# Editing a minibinder against a transcription elongation factor

The binder covers a mixed surface on a transcription elongation factor from Alphaproteobacteria. Strands and a helix supply hydrophobic side chains, loops offer charged and hydrogen-bonding groups, and further helices complete the site.

Target sequence: MNKASVRSRLSDLASAELDGARAAYAEHLQASKPLEDEATDADDQAQAWTQAELAEDLEKMVRTAEAKVAALNTLDFGPKEVVEPGAIVTVDGRHFVIGITMDHFTCDGVELTGLSPRAPFYLAIDGLEKSDTAEFGGRTVRVDDIL

The binder is a 72-residue minibinder with four helices.

Starting sequence: SIKKEIEKLFKKILKGELAIGTRKKLKDYFKKNGFSNLDEKEINKIEEALYLSDVPEELVKEFIRLLRKYAQ

Predicted complex (target, then binder):
Amino acid sequence: MNKASVRSRLSDLASAELDGARAAYAEHLQASKPLEDEATDADDQAQAWTQAELAEDLEKMVRTAEAKVAALNTLDFGPKEVVEPGAIVTVDGRHFVIGITMDHFTCDGVELTGLSPRAPFYLAIDGLEKSDTAEFGGRTVRVDDIL
Amino acid sequence: SIKKEIEKLFKKILKGELAIGTRKKLKDYFKKNGFSNLDEKEINKIEEALYLSDVPEELVKEFIRLLRKYAQ
């Protein structure tokens, strides 16, 4: 498995998430502009609060995506011997790249998942070495490999 | 109510750094089904997905605990 290829693929995915989040937020702002023309019943205040909550959620998604891109830019993908940010870790046959949260993706025929160092699963395996085990979710998990 | 507390915790979870697919699946599922039609297998899948997300463990535990209680 080529770590440089994984970094490149992950960076492309994070940038696509940012682009999508920005587009969704901009689209919401444009669609929201004629709110005063959409009074259909007694829920006008509730509808306004719902639109504000959606706008806040979309803005948060933009900030989160920006933070993911920034985090990748500072991540050290050099070889690792312990579970830490920048490692690619195999746990029970599943491959995780440690740095940011990302849906599973395929790189060079290998399926990986992006795992934030703040995720509960990461915290359970943080600092472990190859062949170490940890208890998580009522089961024992094993670190099979670290890159 | 327990339902209202579940809704409050779900909103907090949605503010975390979730994978986009995980976020979409959860929002679509609960919009269509509410919180009361979950079996244990579905709750376990939700729990696993949240543990892989940047969401505090204590928030996940409490959310899942309430989902299980409400499903009774």

All structures and changes in binding described here are computed predictions, and none has been checked by experiment. Each design edits the running best, which at first is the starting sequence. Residues belong to the binder unless marked as the target's.

## Design 1: L18Y and S53Y

Loop residue L18 grazes target K68 and T101, while S53, in another loop, grazes target T101, A119 and P120. Could you check whether L18Y with S53Y gives the target a stronger predicted partner than the running best?

Result: No, a weaker one is predicted, and both edits are dropped. Y18 only brushes target T101, while Y53 rests against it and hydrogen-bonds to target D103. Elsewhere, G21 loses its backbone hydrogen bond to target D103, and E48 its salt bridge to target R94. Making room for the rings may cost these polar contacts.

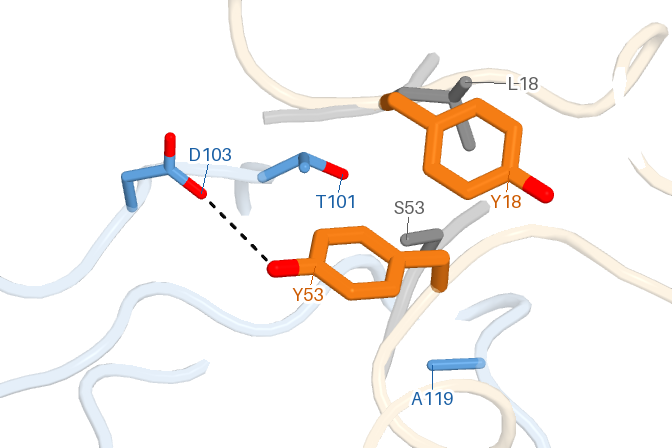
S53Y and L18Y are shown with old side chains in gray, new ones in orange, and target T101, D103 and A119 in blue. Dashes in these pictures mark polar contacts in a single prediction; the description keeps to bonds found in a majority of the models.

## Design 2: E48D and L50F

In helix 3, E48 forms a salt bridge with target R94, and L50 lightly contacts target P120. Would ordering E48D with L50F be expected to give you a better binder?

Result: No, a far worse one is expected. The binder cannot be placed reliably on the target. Aspartate may be too short or phenylalanine too bulky, but no contacts are available to settle this.

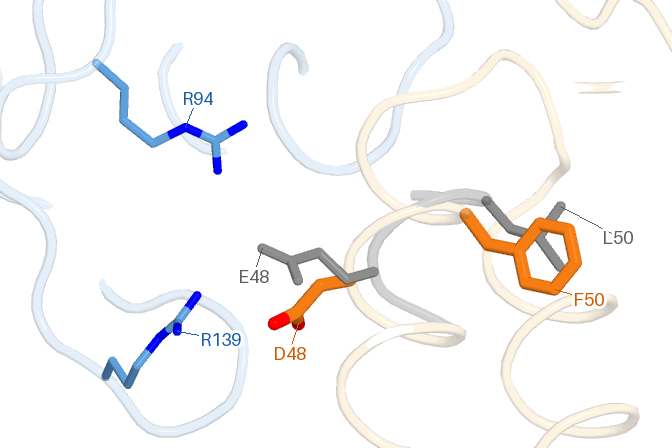
E48D and L50F are shown with target R94 and R139.

## Design 3: E17K and V55A

Loop residue E17 lies against target K68 and T101, hydrogen-bonds with that threonine, and forms a salt bridge with target R118. V55, also in a loop, skims target P120. Should you prioritize E17K with V55A?

Result: No, deprioritize it; predicted binding falls sharply. No dependable binding arrangement emerges. Charge reversal and loss of the valine's bulk could each contribute.

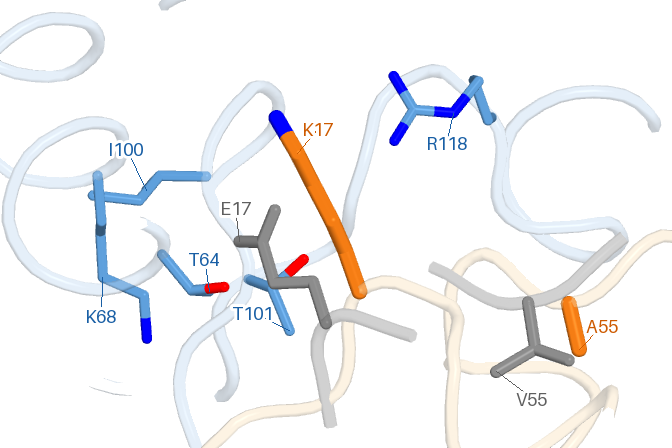
E17K and V55A are shown with target K68, T101 and R118.

## Design 4: S53L and E57N

S53 lightly contacts target T101, A119 and P120, and E57 in helix 4 leans on that proline. If S53L and E57N were the only differences from the running best, would modelled binding remain the same?

Result: No, it is predicted to decrease greatly. L53 brushes target A119 and P120, and N57 keeps the proline contact, but the binder repositions. K15, K25 and E48 gain polar contacts with target K60, D103 and R139, respectively. These apparently fail to offset the lost links from G21 to target D103 and from E48 to target R94.

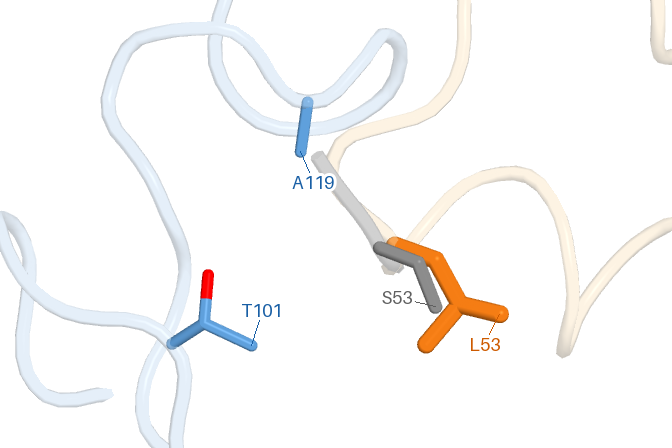
S53L is shown with target T101 and A119.

## Design 5: E17M

E17 links its loop to target K68, T101 and R118. Does E17M give better predicted affinity than the running best has?

Result: No, predicted affinity is poorer. M17 finds no lasting partner, and the binder moves. L18 settles against target T64 and T101, while A19 leaves target D103 and I20 leaves the target's own E17. Methionine probably cannot replace the glutamate's polar contacts in positioning this loop.

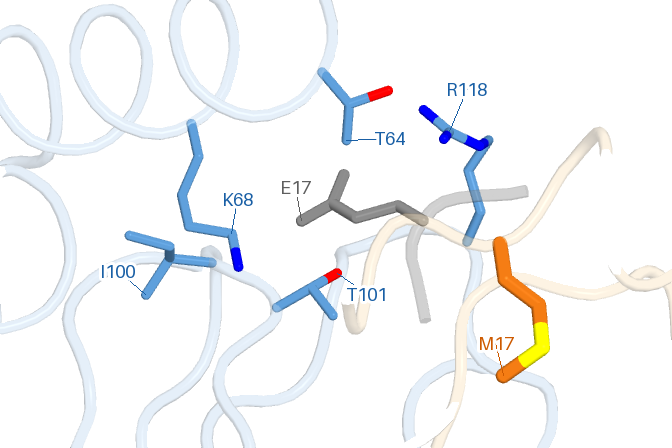
E17M is shown with target K68, T101 and R118.

## Design 6: L18A and E48Q

L18 skims target K68 and T101, and E48 pairs with target R94. How do L18A and E48Q alter the way the binder recognises the target?

Result: Predicted recognition worsens greatly. A18 loses touch with the target, and Q48 only grazes target R139. The binder slides, parting A19 from target D103 and I20 from target E17. Neutral glutamine cannot form a salt bridge, a plausible cause, although trimming L18 may matter too.

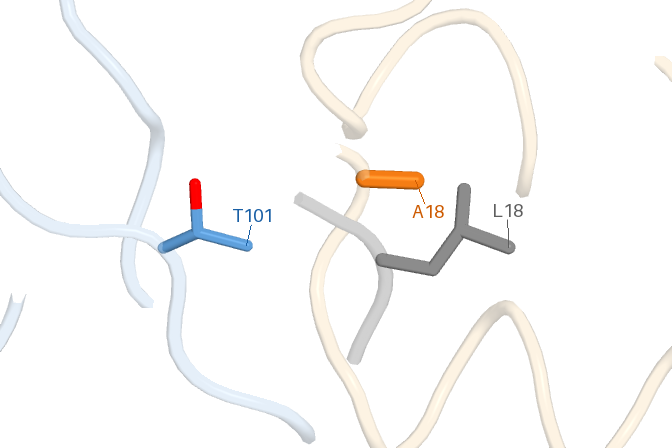
L18A is shown with target T101.

## Design 7: K15E and E17K

K15 in helix 1 brushes target K60, while E17 engages target K68, T101 and R118. Can you tell whether K15E with E17K gives the target a stronger predicted partner?

Result: No, a roughly equivalent one is predicted, so the running best stands. E15 still brushes target K60. K17 rests on target T64, with its positive charge near target R118. The salt bridge at position 17 therefore seems dispensable in some settings, though the contacts do not clearly explain the contrast with design 3.

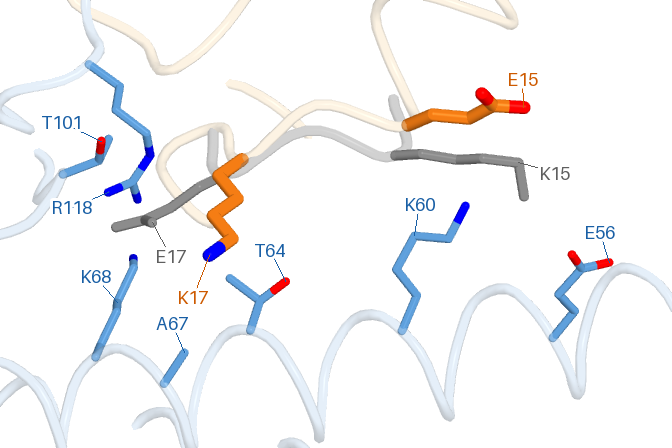
E17K and K15E are shown with target K60, T64 and R118.

## Design 8: A19Y and D54Y

Loop residue A19 nestles against target M102 and D103. D54, in the loop after helix 3, lies along target R118 and forms a salt bridge with it. Would ordering A19Y with D54Y be expected to give you a better binder?

Result: No, a much worse one is predicted, and its position on the target is uncertain. Both edits put large rings in place of short side chains, so either could crowd the interface.

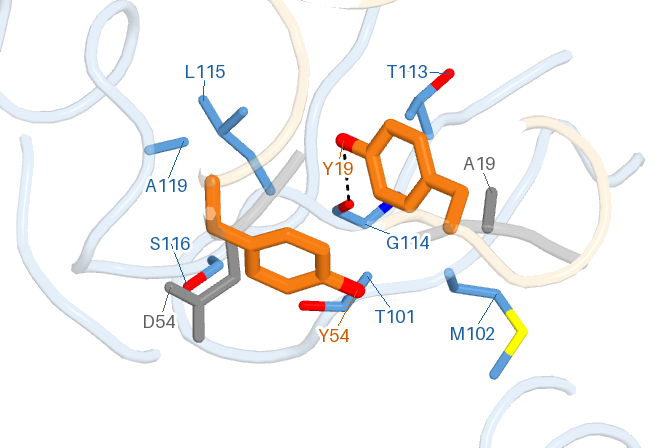
A19Y and D54Y are shown with target T101, M102, S116 and A119.

## Design 9: D54Y

D54 sets its negative charge against target R118. Should you prioritize D54Y alone when choosing which binders to make?

Result: No, deprioritize it; computed binding falls steeply. Again no trustworthy complex emerges, so this edit is damaging even without A19Y. Lost charge pairing, added bulk or both are likely reasons.

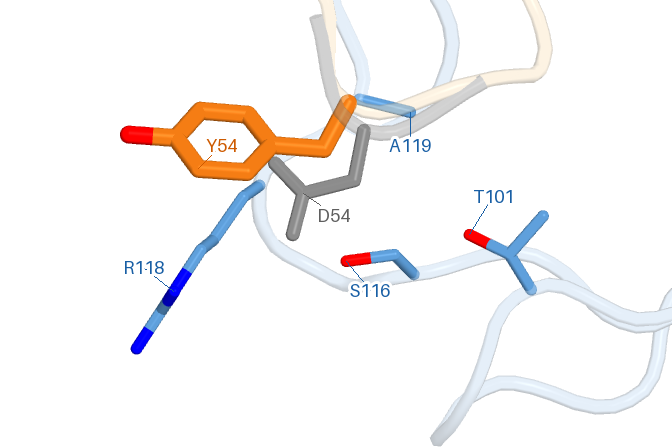
D54Y is shown with target S116, R118 and A119.

## Design 10: K11H and D54Y

K11 in helix 1 forms a salt bridge with target E53, as D54 does with target R118. If K11H and D54Y were the only differences, would modelled binding remain the same?

Result: No, it is predicted to drop sharply, with no reliable placement. D54Y could account for this by itself, which leaves the histidine's effect unknown.

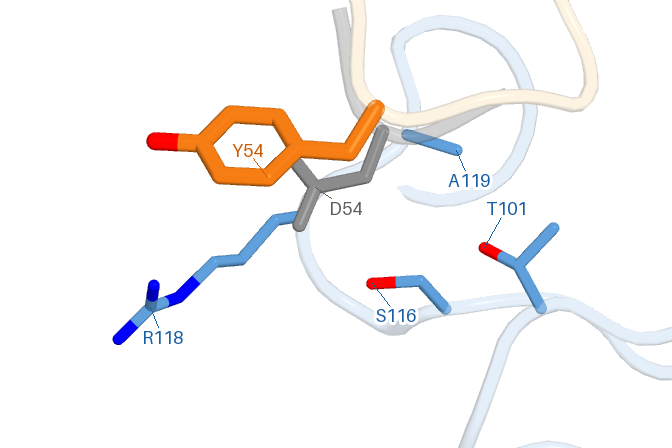
D54Y is shown with target T101, S116 and R118.

## Design 11: R23K

R23 in helix 2 rests against target M61. Does R23K give better predicted affinity than the running best has?

Result: Yes, predicted affinity is better, and this becomes the running best. K23 keeps the positive charge but only grazes target M61. Lysine may be easier to accommodate than arginine's broad tip, but the lighter contact does not itself explain the gain.

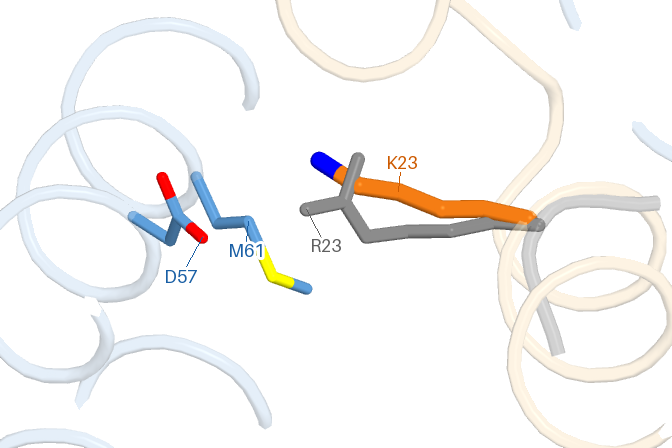
R23K is shown with target D57 and M61.

## Design 12: K31N and L52F

K31 in helix 2 has no consistent target partner. L52 in helix 3 sits against target F96, L115 and F121. How do K31N and L52F alter recognition of the target?

Result: Predicted recognition improves, and both edits join R23K in the running best. F52 keeps the leucine's partners and also reaches target R94, while N31 stays unengaged. A larger aromatic side chain probably covers this hydrophobic patch more fully, although neither edit is tested alone.

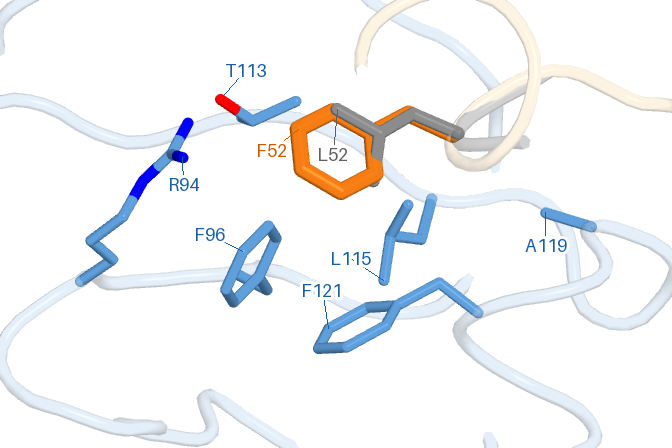
L52F is shown with target R94, F96, L115 and F121.

## Design 13: E48D and A71N

E48 pairs with target R94, while A71 in helix 4 makes no lasting target contact. Could you check whether E48D with A71N gives the target a stronger predicted partner?

Result: No, a far weaker one is predicted. Neither new residue holds on to the target. Aspartate keeps the charge but is one carbon shorter, suggesting that reach matters, though A71N might also disturb its helix.

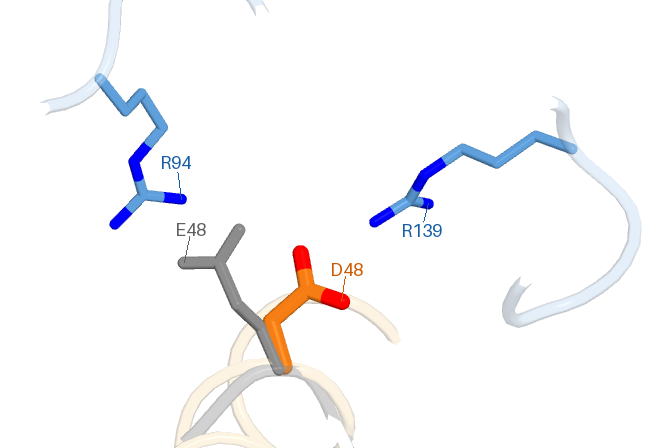
E48D is shown with target R94 and R139.

## Design 14: G21N and T22M

In helix 2 of the running best, G21 and T22 hydrogen-bond to target D103 through their backbones, and T22 also uses its hydroxyl. Would ordering G21N with T22M be expected to give you a better binder?

Result: No, a worse one is expected. N21 hydrogen-bonds to target D103, but the backbone bonds disappear and M22 merely brushes it. I20 gains contact with target M61 and K25 pairs with target D103, while A19 leaves target M102. The original residues probably cradle the aspartate better.

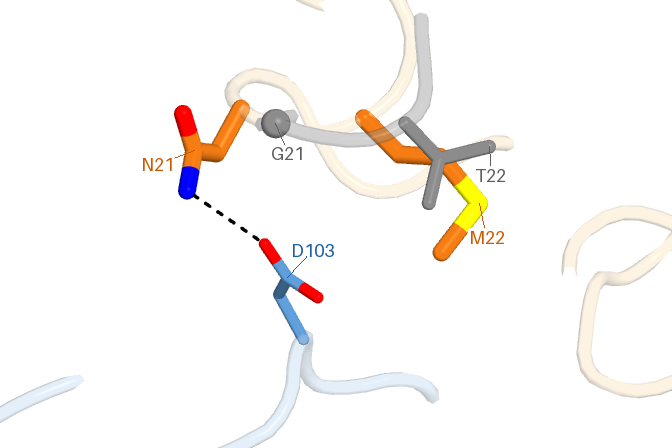
G21N and T22M are shown with target D103.

## Design 15: E17L and D54Y

E17 now lies against target T64, K68 and T101, and both E17 and D54 form salt bridges with target R118. Should you prioritize E17L with D54Y?

Result: No, deprioritize it; predicted binding falls a long way. The bound arrangement is unresolved. Neither replacement can pair with the arginine's charge, though D54Y alone may be enough to explain the loss.

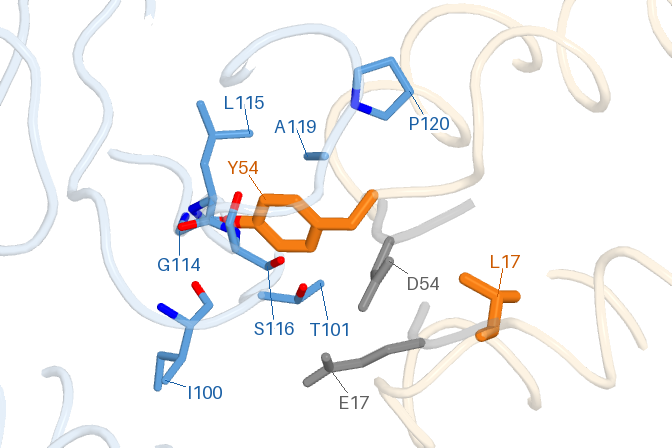
D54Y and E17L are overlaid on the earlier design's pose, with target T101, S116, A119 and P120.

## Design 16: E42Q

E42 in helix 3 has no regular contact with the target. If E42Q were the only difference from the running best, would modelled binding remain the same?

Result: Yes, it is predicted to stay about the same, and the edit is not kept. Q42 also lacks a target partner, so this charge probably contributes little.

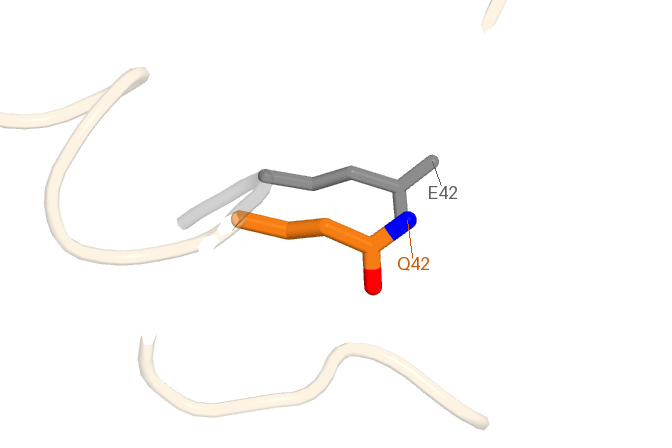
E42Q is shown with no target residue near enough to draw.

## Design 17: E17G and A19F

E17 contacts target T64, K68, T101 and R118, and A19 sits against target M102 and D103. Does E17G with A19F give better predicted affinity than the running best has?

Result: No, predicted affinity is much poorer. F19 keeps the alanine's partners and adds target T101, but G17 disengages. Glycine may loosen the loop as well as removing contacts, or the ring may fit poorly.

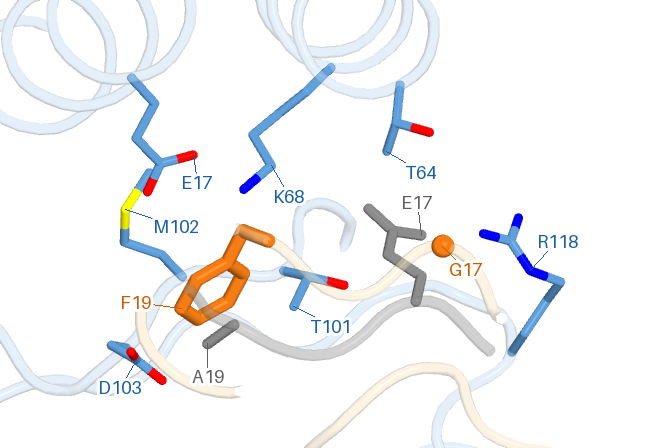
A19F and E17G are shown with target T101, M102, D103 and R118.

## What this target wants from a binder

The overall best is design 12, carrying R23K, K31N and L52F. It is predicted to bind far better than the start, and its interface is modelled with confidence.

Final sequence: SIKKEIEKLFKKILKGELAIGTKKKLKDYFNKNGFSNLDEKEINKIEEALYFSDVPEELVKEFIRLLRKYAQ

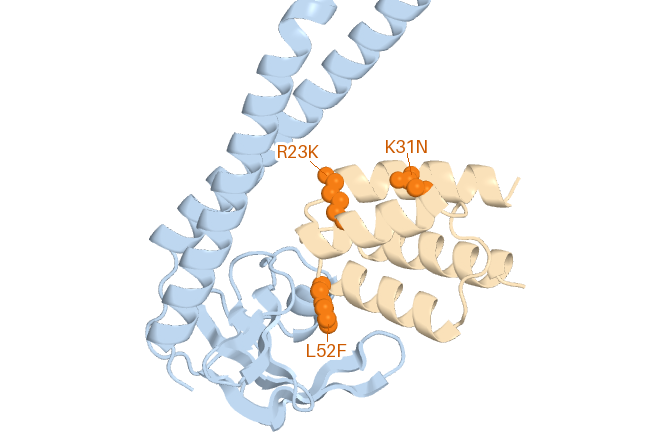
The whole final complex shows the target in pale blue, the binder in pale orange, and side chains that differ from the start as orange spheres.

The predictions favor aromatic side chains on helix 3. F52, introduced alongside N31, covers target R94, F96, L115 and F121. Y51, never varied, lies against target P120 and F136 and shares a backbone hydrogen bond with target F121. Nearby, E57 also rests on target P120.

Around this patch, they favor acids facing the target's arginines: a long glutamate at 48 for target R94, and D54 and E17 for target R118. The case for E48 rests on paired edits, and position 17 tolerates lysine when K15E accompanies it. Near target D103, they favor keeping the small A19, G21 and T22, with I20 against target E17. Lysine is preferred to arginine at 23, beside target M61.

The predictions argue most directly against tyrosine at 54 and methionine at 17. With less certainty about individual edits, they also discourage shortening or neutralising E48, placing glycine at 17, and adding bulk at 19, 21, 22 or 53. Several such designs gain contacts yet fare worse, so weigh each new contact against those it displaces.